Fitting a nanobody to a Mydovirus DUF2829 protein

The site on this target, a DUF2829 domain-containing protein from Mydovirus, poses a problem of mixed chemistry. Its strands carry aromatic and aliphatic side chains, its loops carry a methionine and several aspartates, and a helical region adds both hydrophobic and acidic groups. A binder has to cover the nonpolar surface while leaving nearby polar groups with partners or access to water. Every structure and binding outcome described here is computed rather than measured.

The target sequence is: MKNVNALLEKAEKLVWAEIEKKVTKILLNERNAARGFICCMGGYFWIDSNGDAIDDRAWMNPVFNIFDKYDDAFKLTGIGWRWDLVNGEVVKTTDW

The starting nanobody is: QVQLQESGGGLVQPGGSLRLSCSASGSIKSFPAMGWYRQALGKQRELVANINVMGKTNYIDSVKGRFTISRDNAKNMVYLQMNSLKPEDTAVYFCNAKGFPGARSRESEDYWGQGTQVTVSS

Computed backbone of the complex, before any changes:
Amino acid sequence: MKNVNALLEKAEKLVWAEIEKKVTKILLNERNAARGFICCMGGYFWIDSNGDAIDDRAWMNPVFNIFDKYDDAFKLTGIGWRWDLVNGEVVKTTDW
Amino acid sequence: QVQLQESGGGLVQPGGSLRLSCSASGSIKSFPAMGWYRQALGKQRELVANINVMGKTNYIDSVKGRFTISRDNAKNMVYLQMNSLKPEDTAVYFCNAKGFPGARSRESEDYWGQGTQVTVSS
Repeated sequence: MKNVNALLEKAEKLVWAEIEKKVTKILLNERNAARGFICCMGGYFWIDSNGDAIDDRAWMNPVFNIFDKYDDAFKLTGIGWRWDLVNGEVVKTTDW
Repeated sequence: QVQLQESGGGLVQPGGSLRLSCSASGSIKSFPAMGWYRQALGKQRELVANINVMGKTNYIDSVKGRFTISRDNAKNMVYLQMNSLKPEDTAVYFCNAKGFPGARSRESEDYWGQGTQVTVSS
């Protein structure tokens, strides 16, 4: 039981590290025209420079595929985090 | 699934003010936008104001400068401050949580409150 819980915590941390890596890459690519990614309480979506939700695009799939695979196990959409592109840098906000 | 409940409607004289409140049963951060719509007798429901997750607001021309939308994520509340009310503002006002119909969003449908009556009459 303790070994299983530790493995699950490590696995979840690795999933988040991969999400954050892919979100960062997507936001830094200006061709995507994404200014933020919001993961909050039963939903996740990308926003443009006006703060409006962006319809599905293929460049989102690296992140969406992670959510498709792991959200049921780890409740990723229960977290309440956002990442925004601010002055050329990706800023993570956990209290918003 | 979120439930929205409006309050703060009533009867007011022209030039008066009202503050509408919308209480959500869940996190409003899950929606790209929250908004207020209104429907006057015999007319189609129309947007009045909305506010997105960055706090950017949009108003129809007839209410600009008189109405202010705001949101409180911590309390899951949305407000509409209505000043300098006119008889043409008379309507049922509905709170809206704007859904995102993409396949990857869990909140794909719009949610609506039941409405609160605002009547502006001399």

Residues are numbered sequentially along each chain, without an antibody numbering scheme. In the starting model, binder P32 in CDR1 and F100 in CDR3 both rest against target F45 and A53. In CDR2, binder V53 meets target I38, F45 and I47, while binder N52 hydrogen bonds to the target loop from N50 to D52. Binder R104 and R106 form salt bridges with target D68 and D72, respectively. Each candidate is made from the best design so far, called the incumbent, and compared with it.

The first candidate, P32F, is predicted to engage the target far less strongly than the starting design. Proline lays a compact ring against target F45 and A53, and with phenylalanine no reliable arrangement of the complex emerges. The larger ring may not fit, or CDR1 may need the backbone restraint that proline supplies. P32 stays.

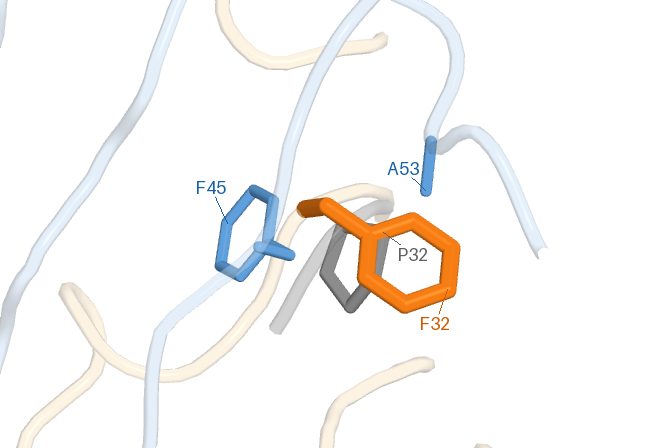
P32F beside target F45 and A53, with the old side chain in gray, the new one in orange and target residues in blue. Here and below, any dashes link polar atoms that lie close in one sampled model; a bond that most other predictions lack is treated as absent in the text.

With S27T, the binder is expected to bind less tightly. This CDR1 serine lies against target M41, but the threonine variant cannot be placed with confidence, so its contacts offer no explanation for the cost of one added methyl group. The incumbent stands.

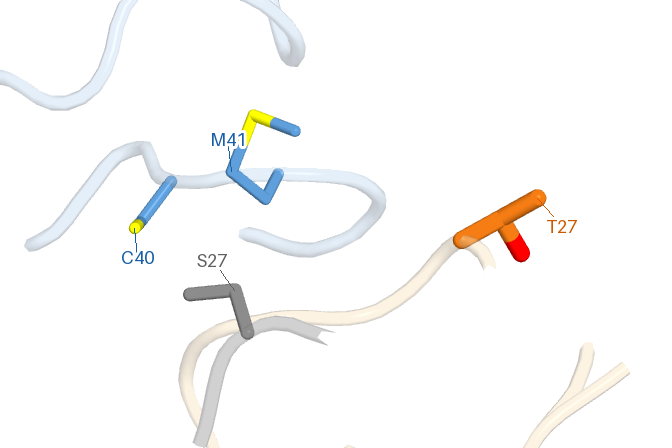
S27T near target C40 and M41, with the variant laid onto the earlier design's pose.

In the modelled complex, F100R binds more favorably than the incumbent. Phenylalanine touched target F45 and A53, whereas arginine lies along F45 and G43 and hydrogen bonds to the backbone of C40. Binder M54 also gains contact with target R35. A flexible chain with a polar tip plausibly suits this mixture of aromatic surface and exposed backbone better than a rigid ring does. F100R is carried forward.

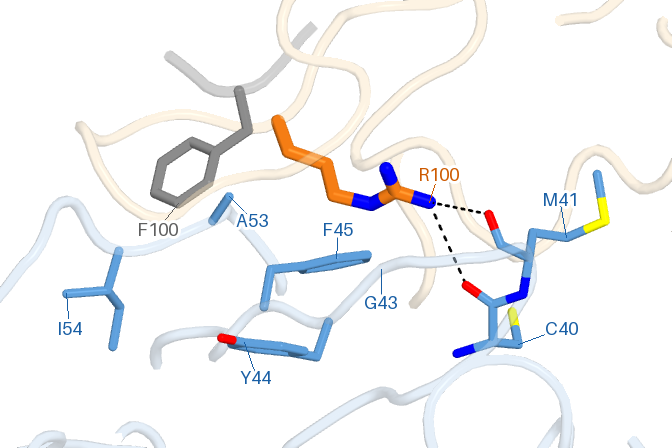
F100R among target C40, G43, F45, A53 and their neighbors.

What E107A does to predicted binding is essentially nothing. The CDR3 glutamate only grazes target M41, and alanine makes no lasting contact, so there seems to be little to lose. The incumbent keeps E107.

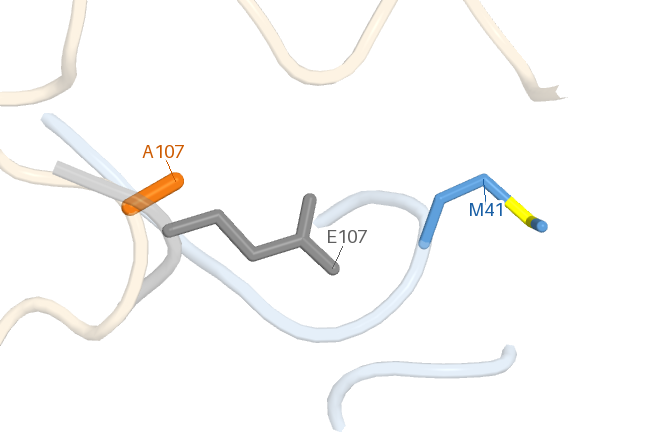
E107A beside target M41.

The computed verdict on V53L, R104S and R106S together is a large loss. In the incumbent, binder V53 sits on target I38, F45 and I47, binder R104 hydrogen bonds to target N61 and touches F64, and binder R106 pairs with target D71. The candidate has no dependable pose. Leucine reshapes a hydrophobic contact while the serines remove two positive charges near an acidic surface, and either could be responsible. None is kept.

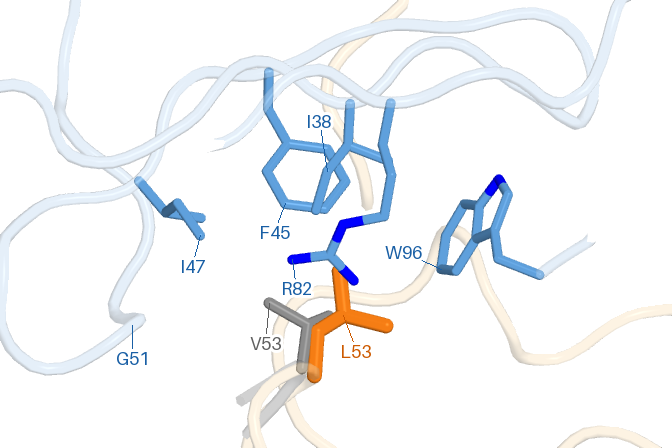
V53L near target I38, F45 and I47, with the variant laid onto the earlier design's pose.

The combination of F31I, R100Y and R106Y is predicted to hurt badly. Binder F31 only brushes target F45, but the two arginines supply the hydrogen bond to target C40 and the salt bridge to target D71. Tyrosine has neither arginine's charge nor its flexibility, although the uncertain model of this candidate cannot show which change matters. The incumbent is unchanged.

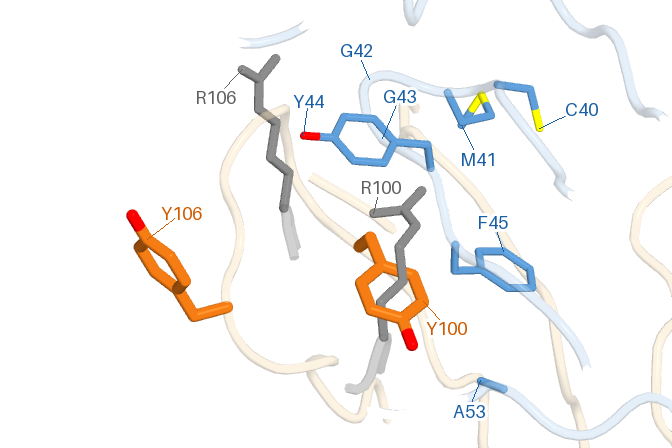
R100Y and R106Y near target C40 through F45, with the variant laid onto the earlier design's pose.

The candidate carrying V53I, G102S and R104S is modelled as engaging the target less strongly than the incumbent. Isoleucine keeps valine's contacts with target I38 and I47 but loses F45. Neither serine holds a steady contact, whereas binder G102 skimmed target D55 and D56 and binder R104 reached target N61 and F64. Losing the arginine's reach is a reasonable explanation, but it is not tested alone. All three changes are dropped.

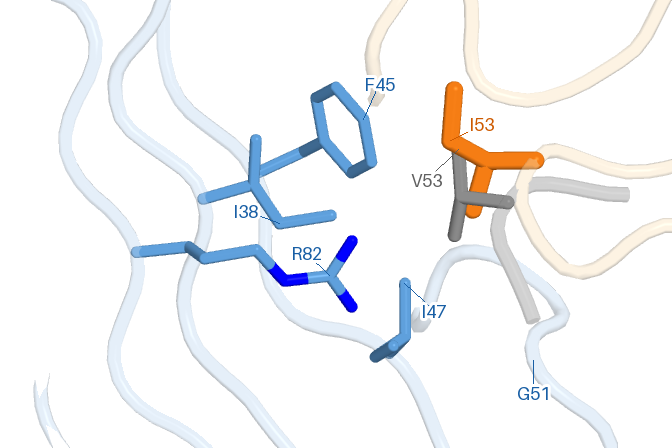
V53I beside target I38, F45 and I47.

With V53P, the binder is predicted to bind far less tightly. Valine's branched side chain meets target I38, F45 and I47, and the proline variant finds no convincing placement. Proline is also nonpolar, but it removes a backbone NH and restricts the chain, which may distort CDR2. V53 stays.

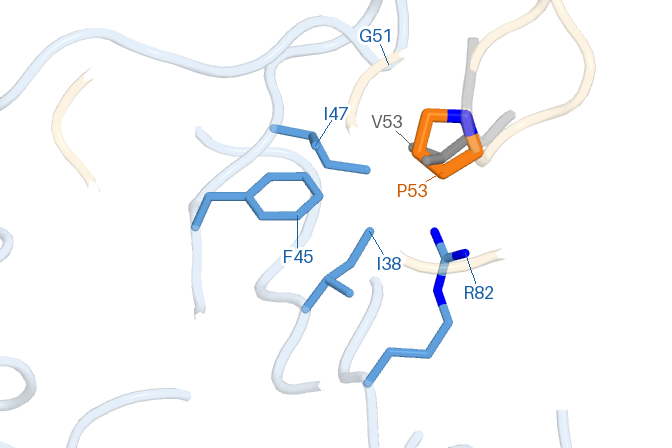
V53P beside target I38, F45 and I47.

In the computed comparison, the S27D, F31T and V53I variant binds far less favorably than the incumbent. It puts a charge where serine met target M41, shrinks an aromatic residue at the edge of target F45, and enlarges the valine on the hydrophobic strands. The new contacts are too uncertain to divide the blame, and the candidate is set aside.

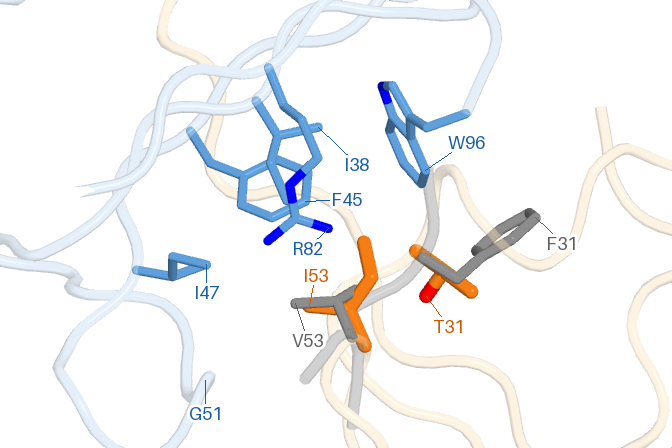
V53I and F31T with target I38, F45, I47 and W96.

The predicted effect of R100S on binding is essentially nil. Serine gives up arginine's hydrogen bond to target C40 and only grazes target F45 and A53. Elsewhere, binder S30 gains hydrogen bonds to the backbone of target C40 and M41, and binder K56 gains one to target N50, while binder K29 loses its bond to target W96. These shifts may compensate, and the tie suggests that the earlier gain at position 100 owed something to removing phenylalanine. The incumbent keeps R100.

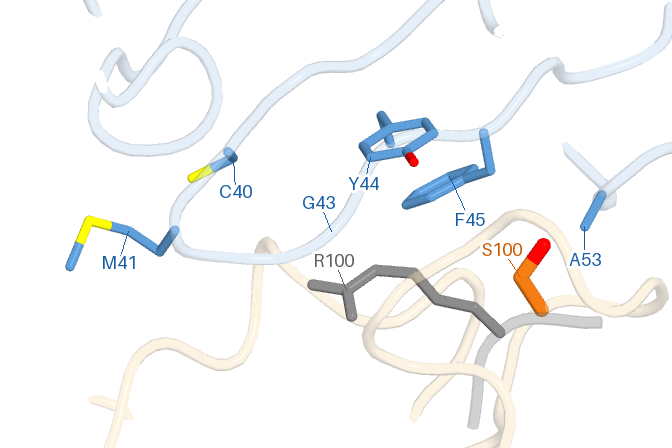
R100S among target C40, G43, F45 and A53.

The prediction for K29D, P32M and N52Y is a large loss. Binder K29 contacts target W96 and bonds to its backbone, binder P32 rests on target F45 and A53, and binder N52 hydrogen bonds to target N50, G51 and D52. The changes reverse a charge, free a restrained backbone and replace a small amide with a large ring. No trustworthy complex results, so the causes remain entangled, and nothing is retained.

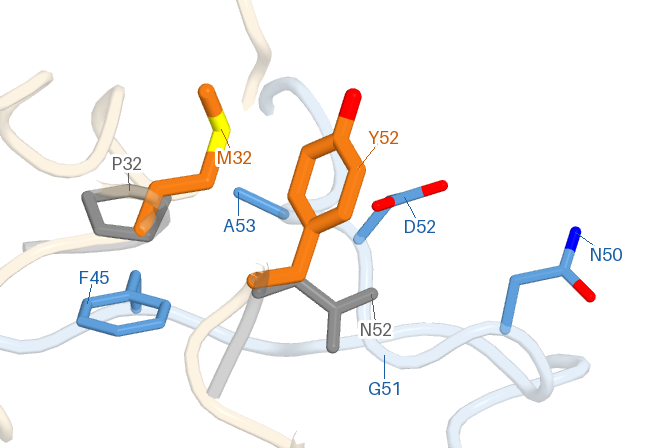
N52Y and P32M near target F45 and N50 through A53, with the variant laid onto the earlier design's pose.

The P32V change seems, by computation, to hurt greatly. Valine is close to proline in size and might have replaced it against target F45 and A53, yet the binder has no well-defined position. Excess bulk alone is therefore an unlikely account of this position's sensitivity. The incumbent stands.

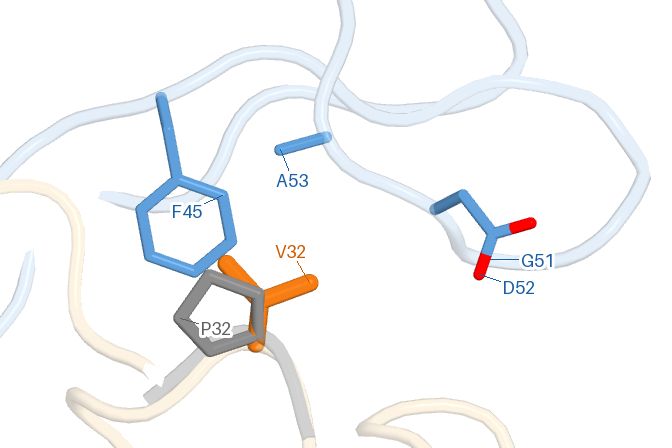
P32V beside target F45, G51, D52 and A53.

The P32I variant is predicted to engage the target far less strongly than the incumbent. Again the contact with target F45 and A53 gives way to an unresolved complex. Since phenylalanine, valine and isoleucine all fare poorly as single changes, the likely requirement is proline's particular shape or its hold on the loop. P32 remains.

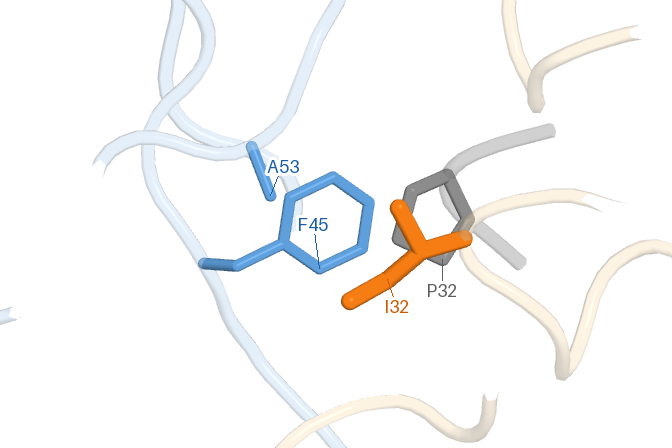
P32I beside target F45 and A53.

With R100W, the binder is expected to bind much less tightly. Arginine runs past target G43 and F45 to the backbone of C40, while tryptophan yields no credible pose. Because serine is tolerated here, the bulky ring is a likelier cause than the missing hydrogen bond. R100 is retained.

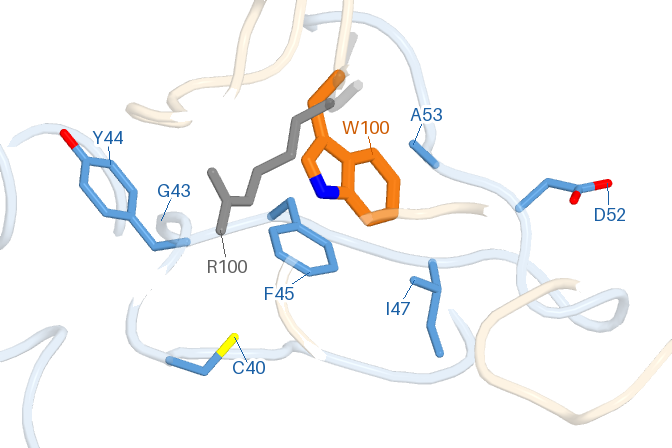
R100W among target C40, G43, Y44, F45 and A53.

In the modelled complex, the S30G, K56R and E107Y variant binds more favorably than the incumbent. Tyrosine settles against target M41 and arginine against target N50, where their predecessors made only glancing contact. Glycine touches target C40 and M41 more lightly than serine did, and binder F31 now meets M41 too. Binder R106 loses its salt bridge to target D71. Surrounding the nonpolar, polarizable methionine with aromatic rings may outweigh that loss, but no single change can be credited. All three are carried forward.

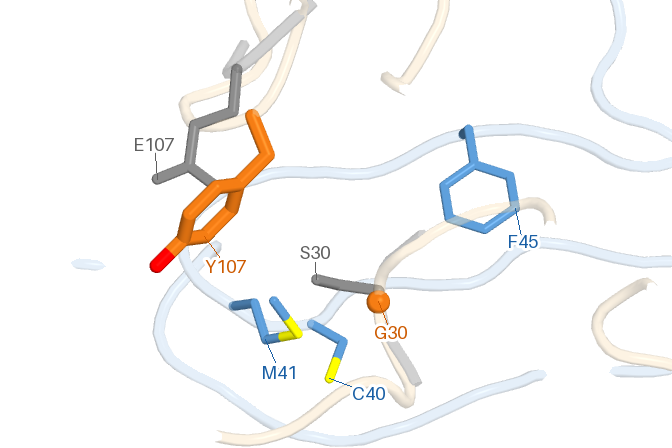
S30G and E107Y with target C40, M41 and F45.

What R106L does to predicted binding is reduce it. In the new incumbent, binder R106 lies against target G42 and shares a backbone-to-backbone hydrogen bond with it. Leucine keeps the contact but loses the bond, and binder F31 leaves target M41. New contacts from binder K29, N73 and A103 to target C40, W96 and D56, respectively, apparently do not compensate. The arginine side chain may help position the CDR3 backbone, and it is kept.

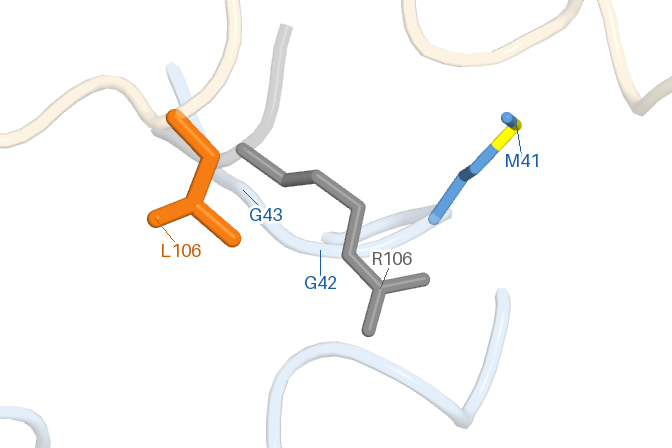
R106L beside target M41, G42 and G43.

The best design overall carries S30G, K56R, F100R and E107Y. It is predicted to bind far better than the starting nanobody, although its interface is modelled with only moderate confidence.

Its sequence is: QVQLQESGGGLVQPGGSLRLSCSASGSIKGFPAMGWYRQALGKQRELVANINVMGRTNYIDSVKGRFTISRDNAKNMVYLQMNSLKPEDTAVYFCNAKGRPGARSRYSEDYWGQGTQVTVSS

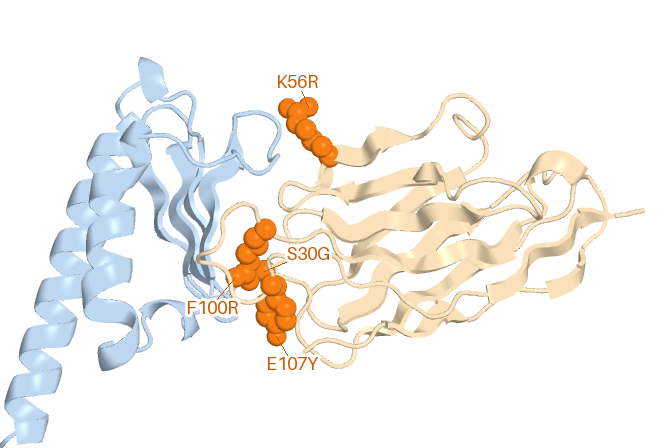
The whole final complex, with the target in pale blue, the binder in pale orange and the side chains that differ from the start as orange spheres.

The predictions favor compact nonpolar side chains at the center of this site: proline at binder position 32 against target F45 and A53, and valine at binder position 53 against target I38 and I47, supported by binder M54. The target loop from N50 to D52 takes polar partners, with binder N52 supplying hydrogen bonds and R56 alongside. Target M41 is covered by binder S27, F31 and Y107, an arrangement that arises together with glycine at binder position 30.

In CDR3, the predictions favor a nonaromatic residue at position 100, where arginine and serine perform alike, and arginine over leucine at position 106, next to target G42. Binder R104 spans target Y44, F64 and the acidic D68, though its replacement is tested only alongside other changes. They argue against replacing P32, enlarging S27, putting proline at position 53, placing a large ring at position 100, or stripping the arginines from positions 104 and 106 of the binder.